# Nanobody mutations against a bacterial Rieske domain-containing protein

The nanobody covers a patch of a bacterial Rieske domain-containing protein where a short helix runs through a loop into a strand. Acidic side chains lie there among small nonpolar ones and exposed backbone. Every structure and binding effect described here is computed rather than measured.

Target sequence: MNEYPRRDFLKLTSQALLAASGFLGLGGLLHYLNFSTQPQPQTRFDLGPAADFPVGSRTLLPDVPALLVHGESGFSALSLVCPHLGCTIEHSSGDGLTCPCHGSSFDADGMVQRGPAKQSLRSLRVEVTGDDQLHLFLS

Starting nanobody: EVQLVESGGGLVQPGGSLTLSCAASGFTVSKYAMAWYRQAPGKKRELVAFITSGGITNYMDSVKGRFTISRDNAKNSVYLQMNSLRAEDTAVYYCAADLRGDSSTSWGQGTLVTVSS

Predicted structure:
């Protein structure tokens, strides 16, 4: 009849509990670190048929955020992230753009007109595919 | 052959209303974006309003709340209801189908709207 000394049993069980706790803690930490890794930000936006944006249209794209412009020479886009502190720009009266946070203003082409912003709005790349679909790129 | 024929223009007092019509032939209006443009004397032609193939409407800021674009697929027609008209709305109004072409985008002959007291 094999006997397990009581001390050997307690040592084995306590080591098992410590190992399990360490494994659970490590698993939780790894899960947290994996979860903390953000998904890659969306860098391409599919805007649908180019024909839905007539020449002369200026369309707010709140999900980007951007202003899509169909000018006489084709499509272009402006980032609506204000270069001062990153507020989202809303359209304003006329063709101009005004940042709501500190009142920076930009002309219709995104050129800075009045501070505190010191830089013009960033241009974003727009492509028309062979199937006449619009793609907008943040990068 | 694509054709767009505008009608409904005229003389109206400030604060008045007018309905412009655009009868289309040669294509199905429900399959394309349809637009109204206007051109005042000495000014560039500007987009006033459009309706996408999916029925989404868009307006220039100065006409929001006053103008309504709509279409009647059974009549293959597009309309611009203009309310609370102002002197600055005076222009020749053109219907256009945006086929992504320069000369293939058909323009009507235009209809004159004059807002004057």
């Amino acid at each position: 009849m094999n006997e397990y000394p009581r001390r050997d049993f307690l040592k084995l069980t306590s080591q098992a509990l410590l190992a399990a706790s360490g494994f659970l803690g490590l698993g939780g930490l790894l899960h947290y670190l994996n979860f903390s890794t953000q998904p890659q930000p969306q860098t391409r936006f599919d805007l649908g048929p180019a024909a839905d944006f007539p020449v002369g249209s200026r369309t707010l794209l709140p999900d980007v955020p951007a202003l899509l412009v169909h000018g006489e020479s084709g499509f272009s886009a402006l980032s609506l992230v204000c270069p001062h502190l990153g507020c989202t720009i809303e359209h304003s009266s006329g063709d101009g753009l005004t940042c709501p946070c500190h009142g920076s203003s930009f002309d219709a082409d995104g050129m800075v007109q009045r501070g505190p912003a010191k830089q013009s709005l960033r241009s974003l790349r727009v492509e028309v595919t062979g199937d006449d679909q619009l793609h907008l790129f943040l990068s | 052959e694509v054709q767009l024929v505008e009608s409904g223009g005229g003389l109206v007092q400030p604060g008045g209303s007018l309905t412009l019509s655009c009868a289309a032939s040669g294509f199905t209006v429900s399959k394309y974006a349809m637009a109204w443009y206007r051109q005042a004397p000495g000014k560039k032609r500007e987009l006033v309003a459009f309706i996408t193939s999916g029925g989404i409407t868009n307006y220039m800021d100065s006409v929001k709340g006053r103008f309504t674009i709509s279409r009647d697929n059974a009549k293959n027609s597009v309309y611009l209801q203009m309310n609370s008209l102002r002197a600055e709305d005076t222009a020749v109004y053109y219907c256009a189908a945006d086929l992504r072409g320069d000369s293939s985008t058909s323009w009507g002959q235009g209809t004159l709207v004059t807002v004057s007291s």

Numbering is sequential along each chain and follows no antibody scheme. Each candidate is compared with the working design, the best so far, which is initially the starting nanobody.

## CDR2 at target Asp52

T52N is predicted to be neutral, and the working design keeps Thr52. Both threonine and asparagine rest against target Asp52, suggesting that either compact polar side chain suits this spot.

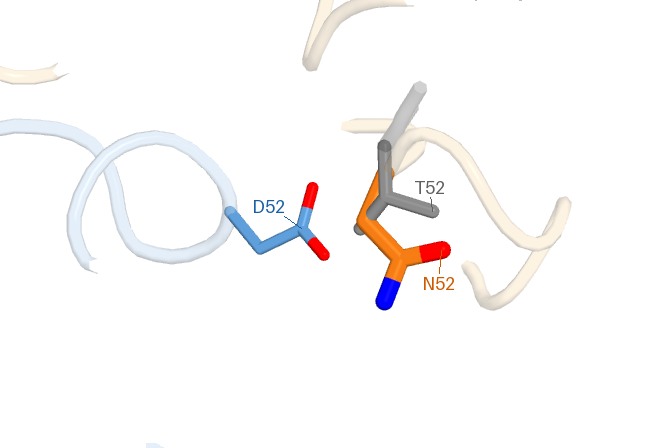
T52N beside target Asp52, with the old side chain gray, the new one orange and the target blue. Dashes in these pictures mark polar contacts in a single prediction; the text follows the consensus of the predictions, so the two can differ.

With T52I, the nanobody is predicted to bind more weakly. Isoleucine has no reliable placement where threonine meets target Asp52. Since asparagine is tolerated, the likely problem is a purely nonpolar group beside a carboxylate.

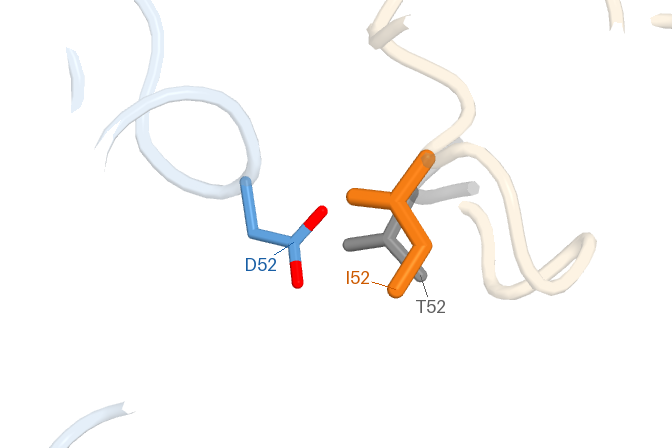
T52I beside target Asp52.

S53K is computed to be highly unfavorable. The nanobody's Ser53 hydrogen-bonds to target Asp52 through both backbone and hydroxyl, whereas the lysine's position is uncertain. An opposite charge on a long, flexible chain apparently cannot replace that close fit.

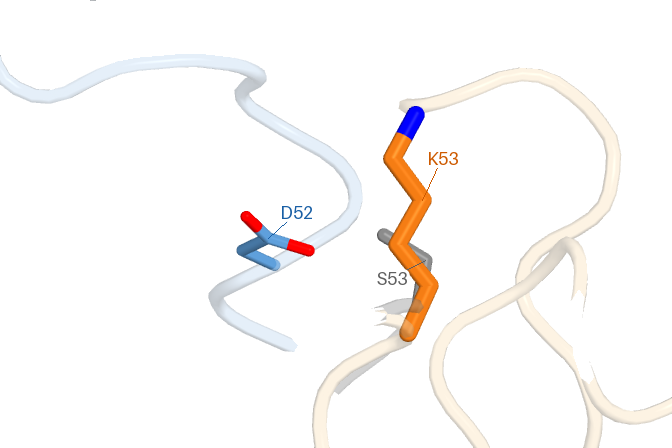
S53K beside target Asp52.

## CDR3 at target Asp132

R100Y is predicted to be deleterious. The nanobody's Arg100 lies against target Asp132 and forms a salt bridge with it. Tyrosine lacks the charge for that pairing and takes no dependable position.

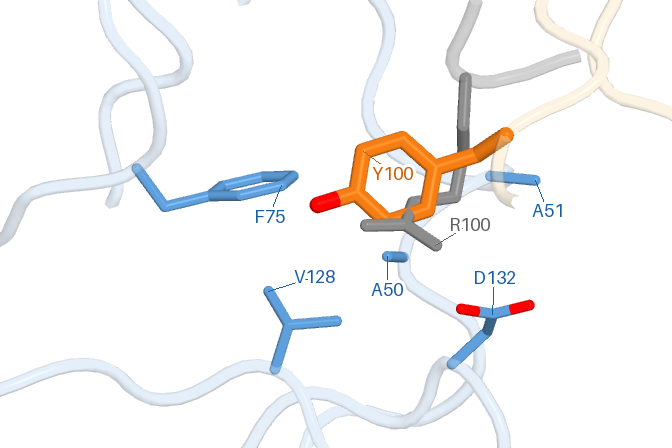
R100Y among target Ala50, Ala51, Phe75, Val128 and Asp132.

The R100L candidate is predicted to bind more weakly. Its contacts are unresolved, but leucine can offer target Asp132 neither the charge nor the hydrogen-bond donors of arginine.

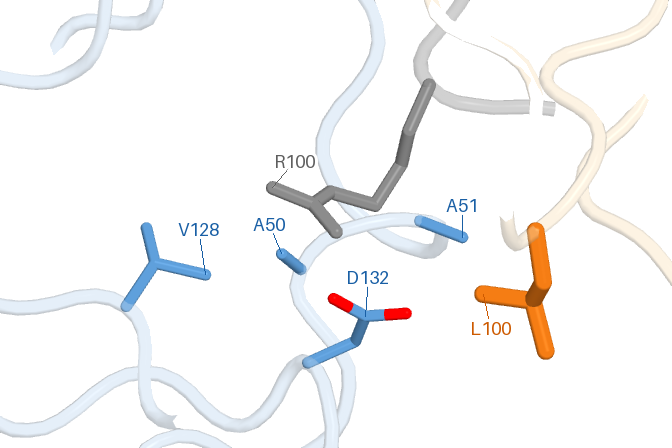
R100L laid onto the working design's pose, near target Ala50, Ala51, Val128 and Asp132.

R100F is predicted to be very damaging. Phenylalanine gives up the salt bridge and cannot be placed reliably. The contacts do not explain why it fares worse than tyrosine or leucine.

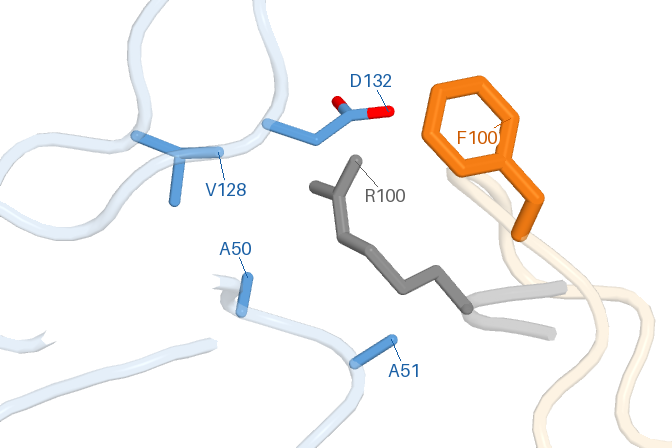
R100F overlaid on the working design's pose, near target Val128 and Asp132.

R100K is predicted to be harmless, though without gain, so Arg100 stays. Lysine only grazes target Asp132 and makes no salt bridge. A positive charge in the vicinity may therefore matter more than the bridge itself.

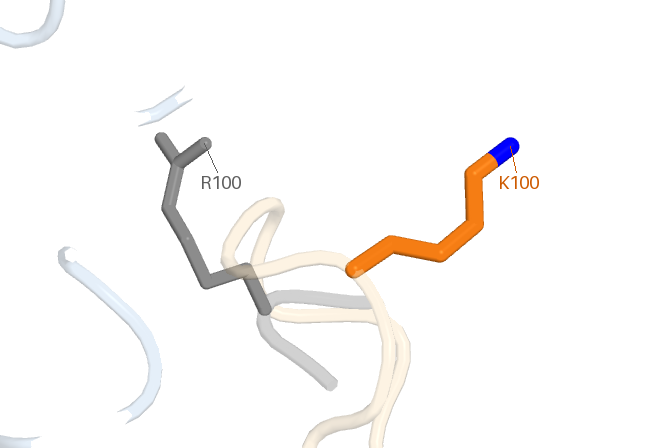
R100K with the old binder laid onto the new pose and no target residue close enough to draw.

## The helix, the Pro54 loop and their surroundings

A33H, in CDR1, is computed to be strongly unfavorable. The methyl group of the nanobody's Ala33 sits against target Asp52. Histidine has no settled placement, and its ring may simply not fit.

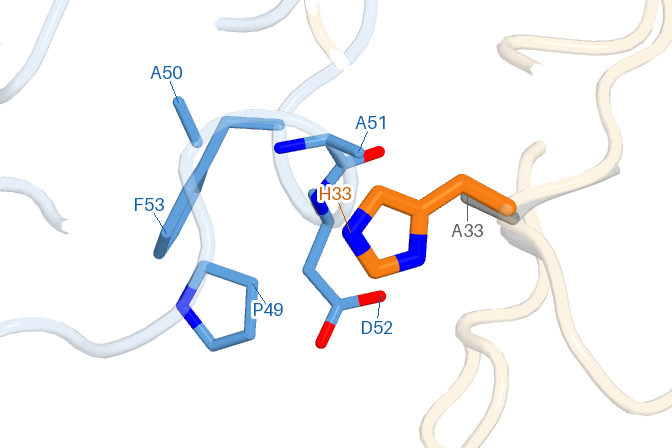
A33H overlaid on the working design's pose, with target Pro49 through Phe53.

With F50S, in CDR2, the nanobody is predicted to bind far more weakly. Its Phe50 covers target Pro54 and Ser57, and aromatic faces generally pair well with proline rings. Serine, whose contacts are uncertain, has almost none of that surface.

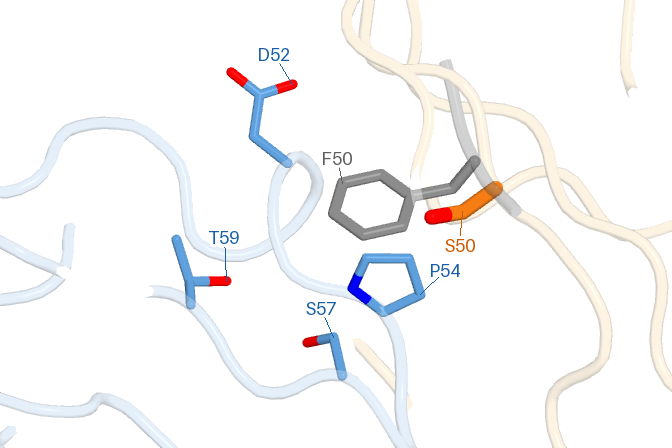
F50S with target Asp52, Pro54, Ser57 and Thr59.

A33S is predicted to be harmful. Serine adds only a hydroxyl, yet alanine's contact with target Asp52 gives way to an uncertain arrangement. The space may be too tight for even this addition.

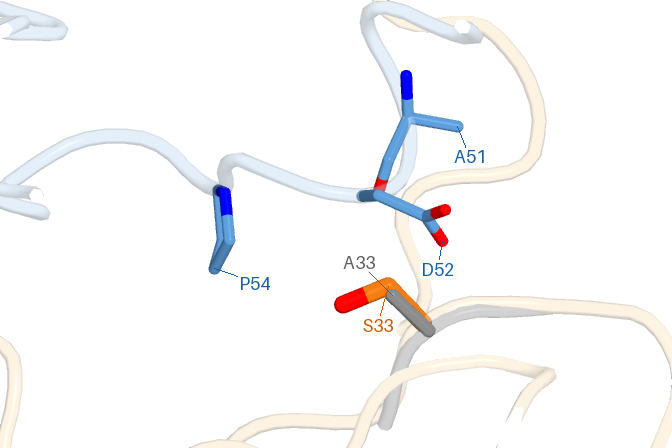
A33S with target Ala51, Asp52 and Pro54.

R100V, back in CDR3, is computed to be unfavorable. Short, uncharged valine cannot reproduce the salt bridge to target Asp132 and has no clear placement. This fits the inferred need for positive charge.

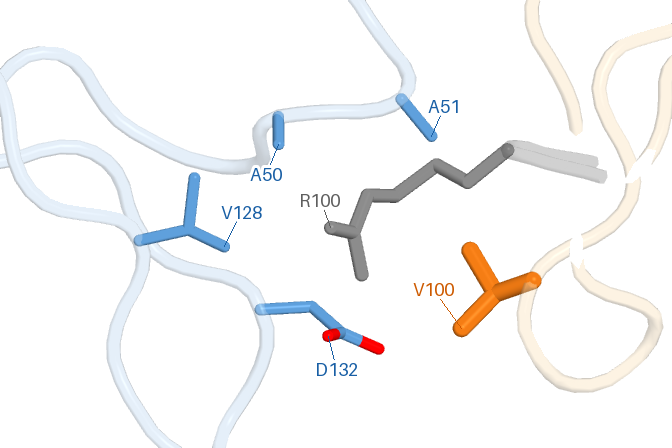
R100V overlaid on the working design's pose, near target Ala50, Ala51, Val128 and Asp132.

A33Y is predicted to be severely deleterious. No dependable contact replaces alanine's with target Asp52. Both rings tried here cost more than serine does, which points to crowding.

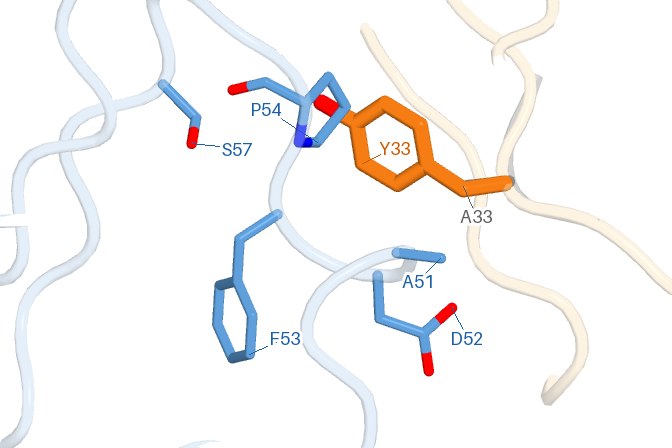
A33Y overlaid on the working design's pose, with target Ala51 through Pro54 and Ser57.

The F50K mutation is predicted to be very harmful. Lysine is not placed with any certainty, and a flexible, charged chain is probably a poor substitute for a flat ring over target Pro54 and Ser57.

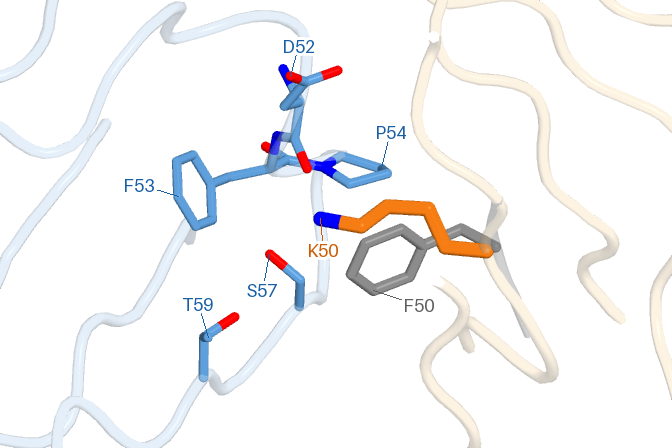
F50K overlaid on the working design's pose, near target Pro54 and Ser57.

F50L is computed to be highly unfavorable. Leucine keeps the position hydrophobic, but shows no trustworthy fit against target Pro54 and Ser57. Nonpolar character alone seems insufficient.

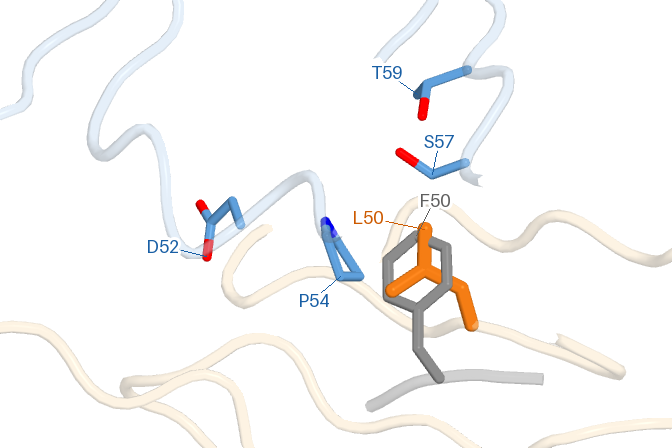
F50L with target Asp52, Pro54, Ser57 and Thr59.

The F50V candidate is predicted to bind much more weakly. Valine is shorter still, and its contacts are unresolved. Taken together, the replacements suggest that target Pro54 and Ser57 need the reach and broad face of phenylalanine. The working design remains the starting nanobody.

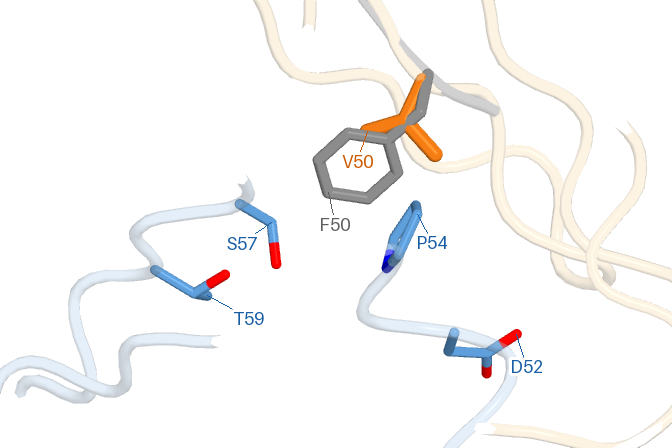
F50V with target Asp52, Pro54, Ser57 and Thr59.

## CDR3 at target Ala51

With D98N, the nanobody is predicted to bind far more tightly, and this candidate becomes the working design. The original Asp98 rests on target Pro54, whereas Asn98 lies against target Ala51 and hydrogen-bonds to its backbone. Farther along CDR3, the backbone of Gly101 gains a hydrogen bond to target Asp132.

Asparagine is about the size of aspartate, but its amide can donate a hydrogen bond, which a carboxylate cannot. The mutation also removes a negative charge facing an acidic patch. Either effect could help CDR3 settle, and this candidate does not separate them.

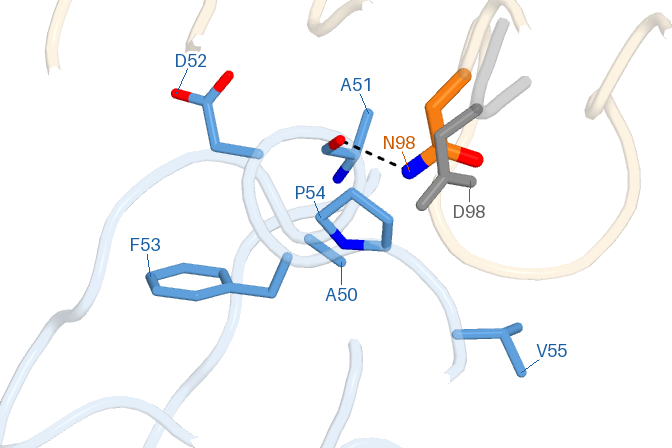
D98N with target Ala50 through Val55.

L99F, added to D98N, is predicted to be beneficial and is carried forward. Leucine and phenylalanine both only brush target Ala51, so direct contact does not explain the gain. However, the backbone of the nanobody's Gly101 acquires a hydrogen bond to target His70, suggesting that the ring acts by shaping CDR3.

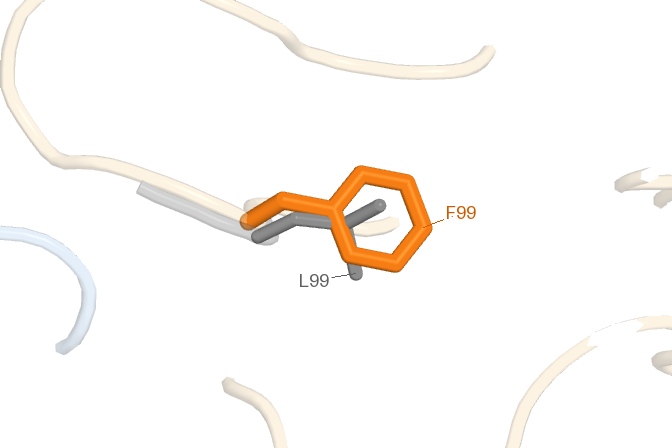
L99F, with no target residue close enough to draw.

F99S is predicted to be very damaging, and the working design keeps Phe99. Serine skims target Ala51 just as phenylalanine does, but the bond from nanobody Gly101 to target His70 disappears. That bond is absent with leucine too, so a large ring may best support the loop shape that permits it.

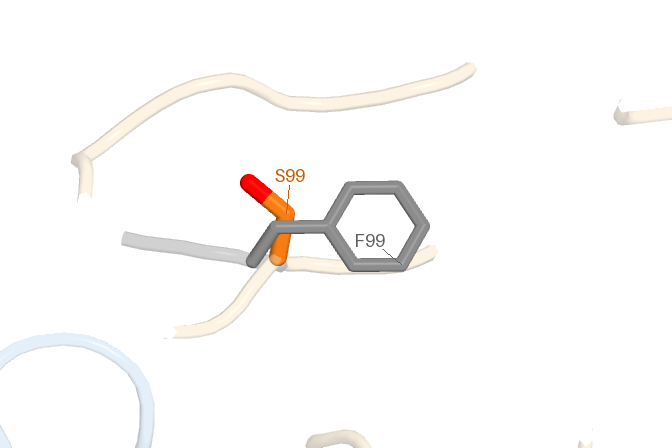
F99S, with no target residue close enough to draw.

## The whole interface

The best design is D98N/L99F, which is predicted to bind far more tightly than the starting nanobody.

Final nanobody: EVQLVESGGGLVQPGGSLTLSCAASGFTVSKYAMAWYRQAPGKKRELVAFITSGGITNYMDSVKGRFTISRDNAKNSVYLQMNSLRAEDTAVYYCAANFRGDSSTSWGQGTLVTVSS

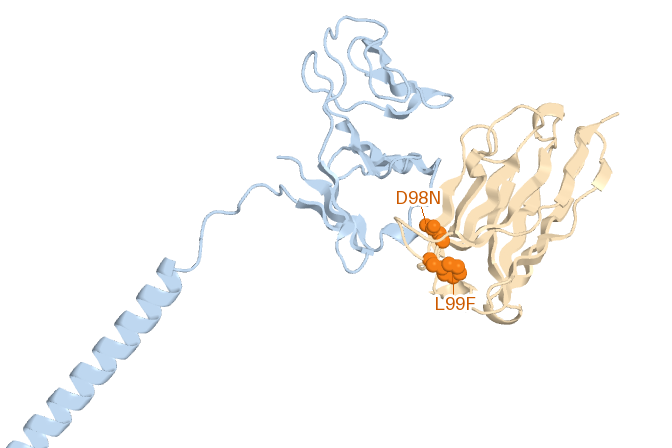
The whole final complex, with the target pale blue, the nanobody pale orange and the D98N/L99F side chains as orange spheres.

This interface is modelled with moderate confidence. Nanobody framework residues also take part: Tyr37 touches target Val55 and hydrogen-bonds to its backbone, Leu47 lies on target Gly56 and Ser57, and Asp61 hydrogen-bonds to the backbone of target Gly94. In CDR3, Asp102 sits near the like charge of target Asp132. No candidate tests these positions.

## What the target wants from a binder

Around target Asp52, the predictions favor compact nanobody side chains: alanine at 33, threonine or asparagine at 52, and a hydrogen-bonding serine at 53. Over target Pro54 and Ser57, they favor the aromatic ring of Phe50. In CDR3, they favor a neutral amide at 98 to meet the backbone of target Ala51, phenylalanine at 99, probably to support the loop, and arginine or lysine at 100 near target Asp132.

On the same evidence, the nanobody changes to avoid are enlarging Ala33, trading Phe50 for a nonaromatic residue, placing isoleucine at 52 or lysine at 53, restoring the acid at 98, shrinking Phe99 and removing the positive charge at 100.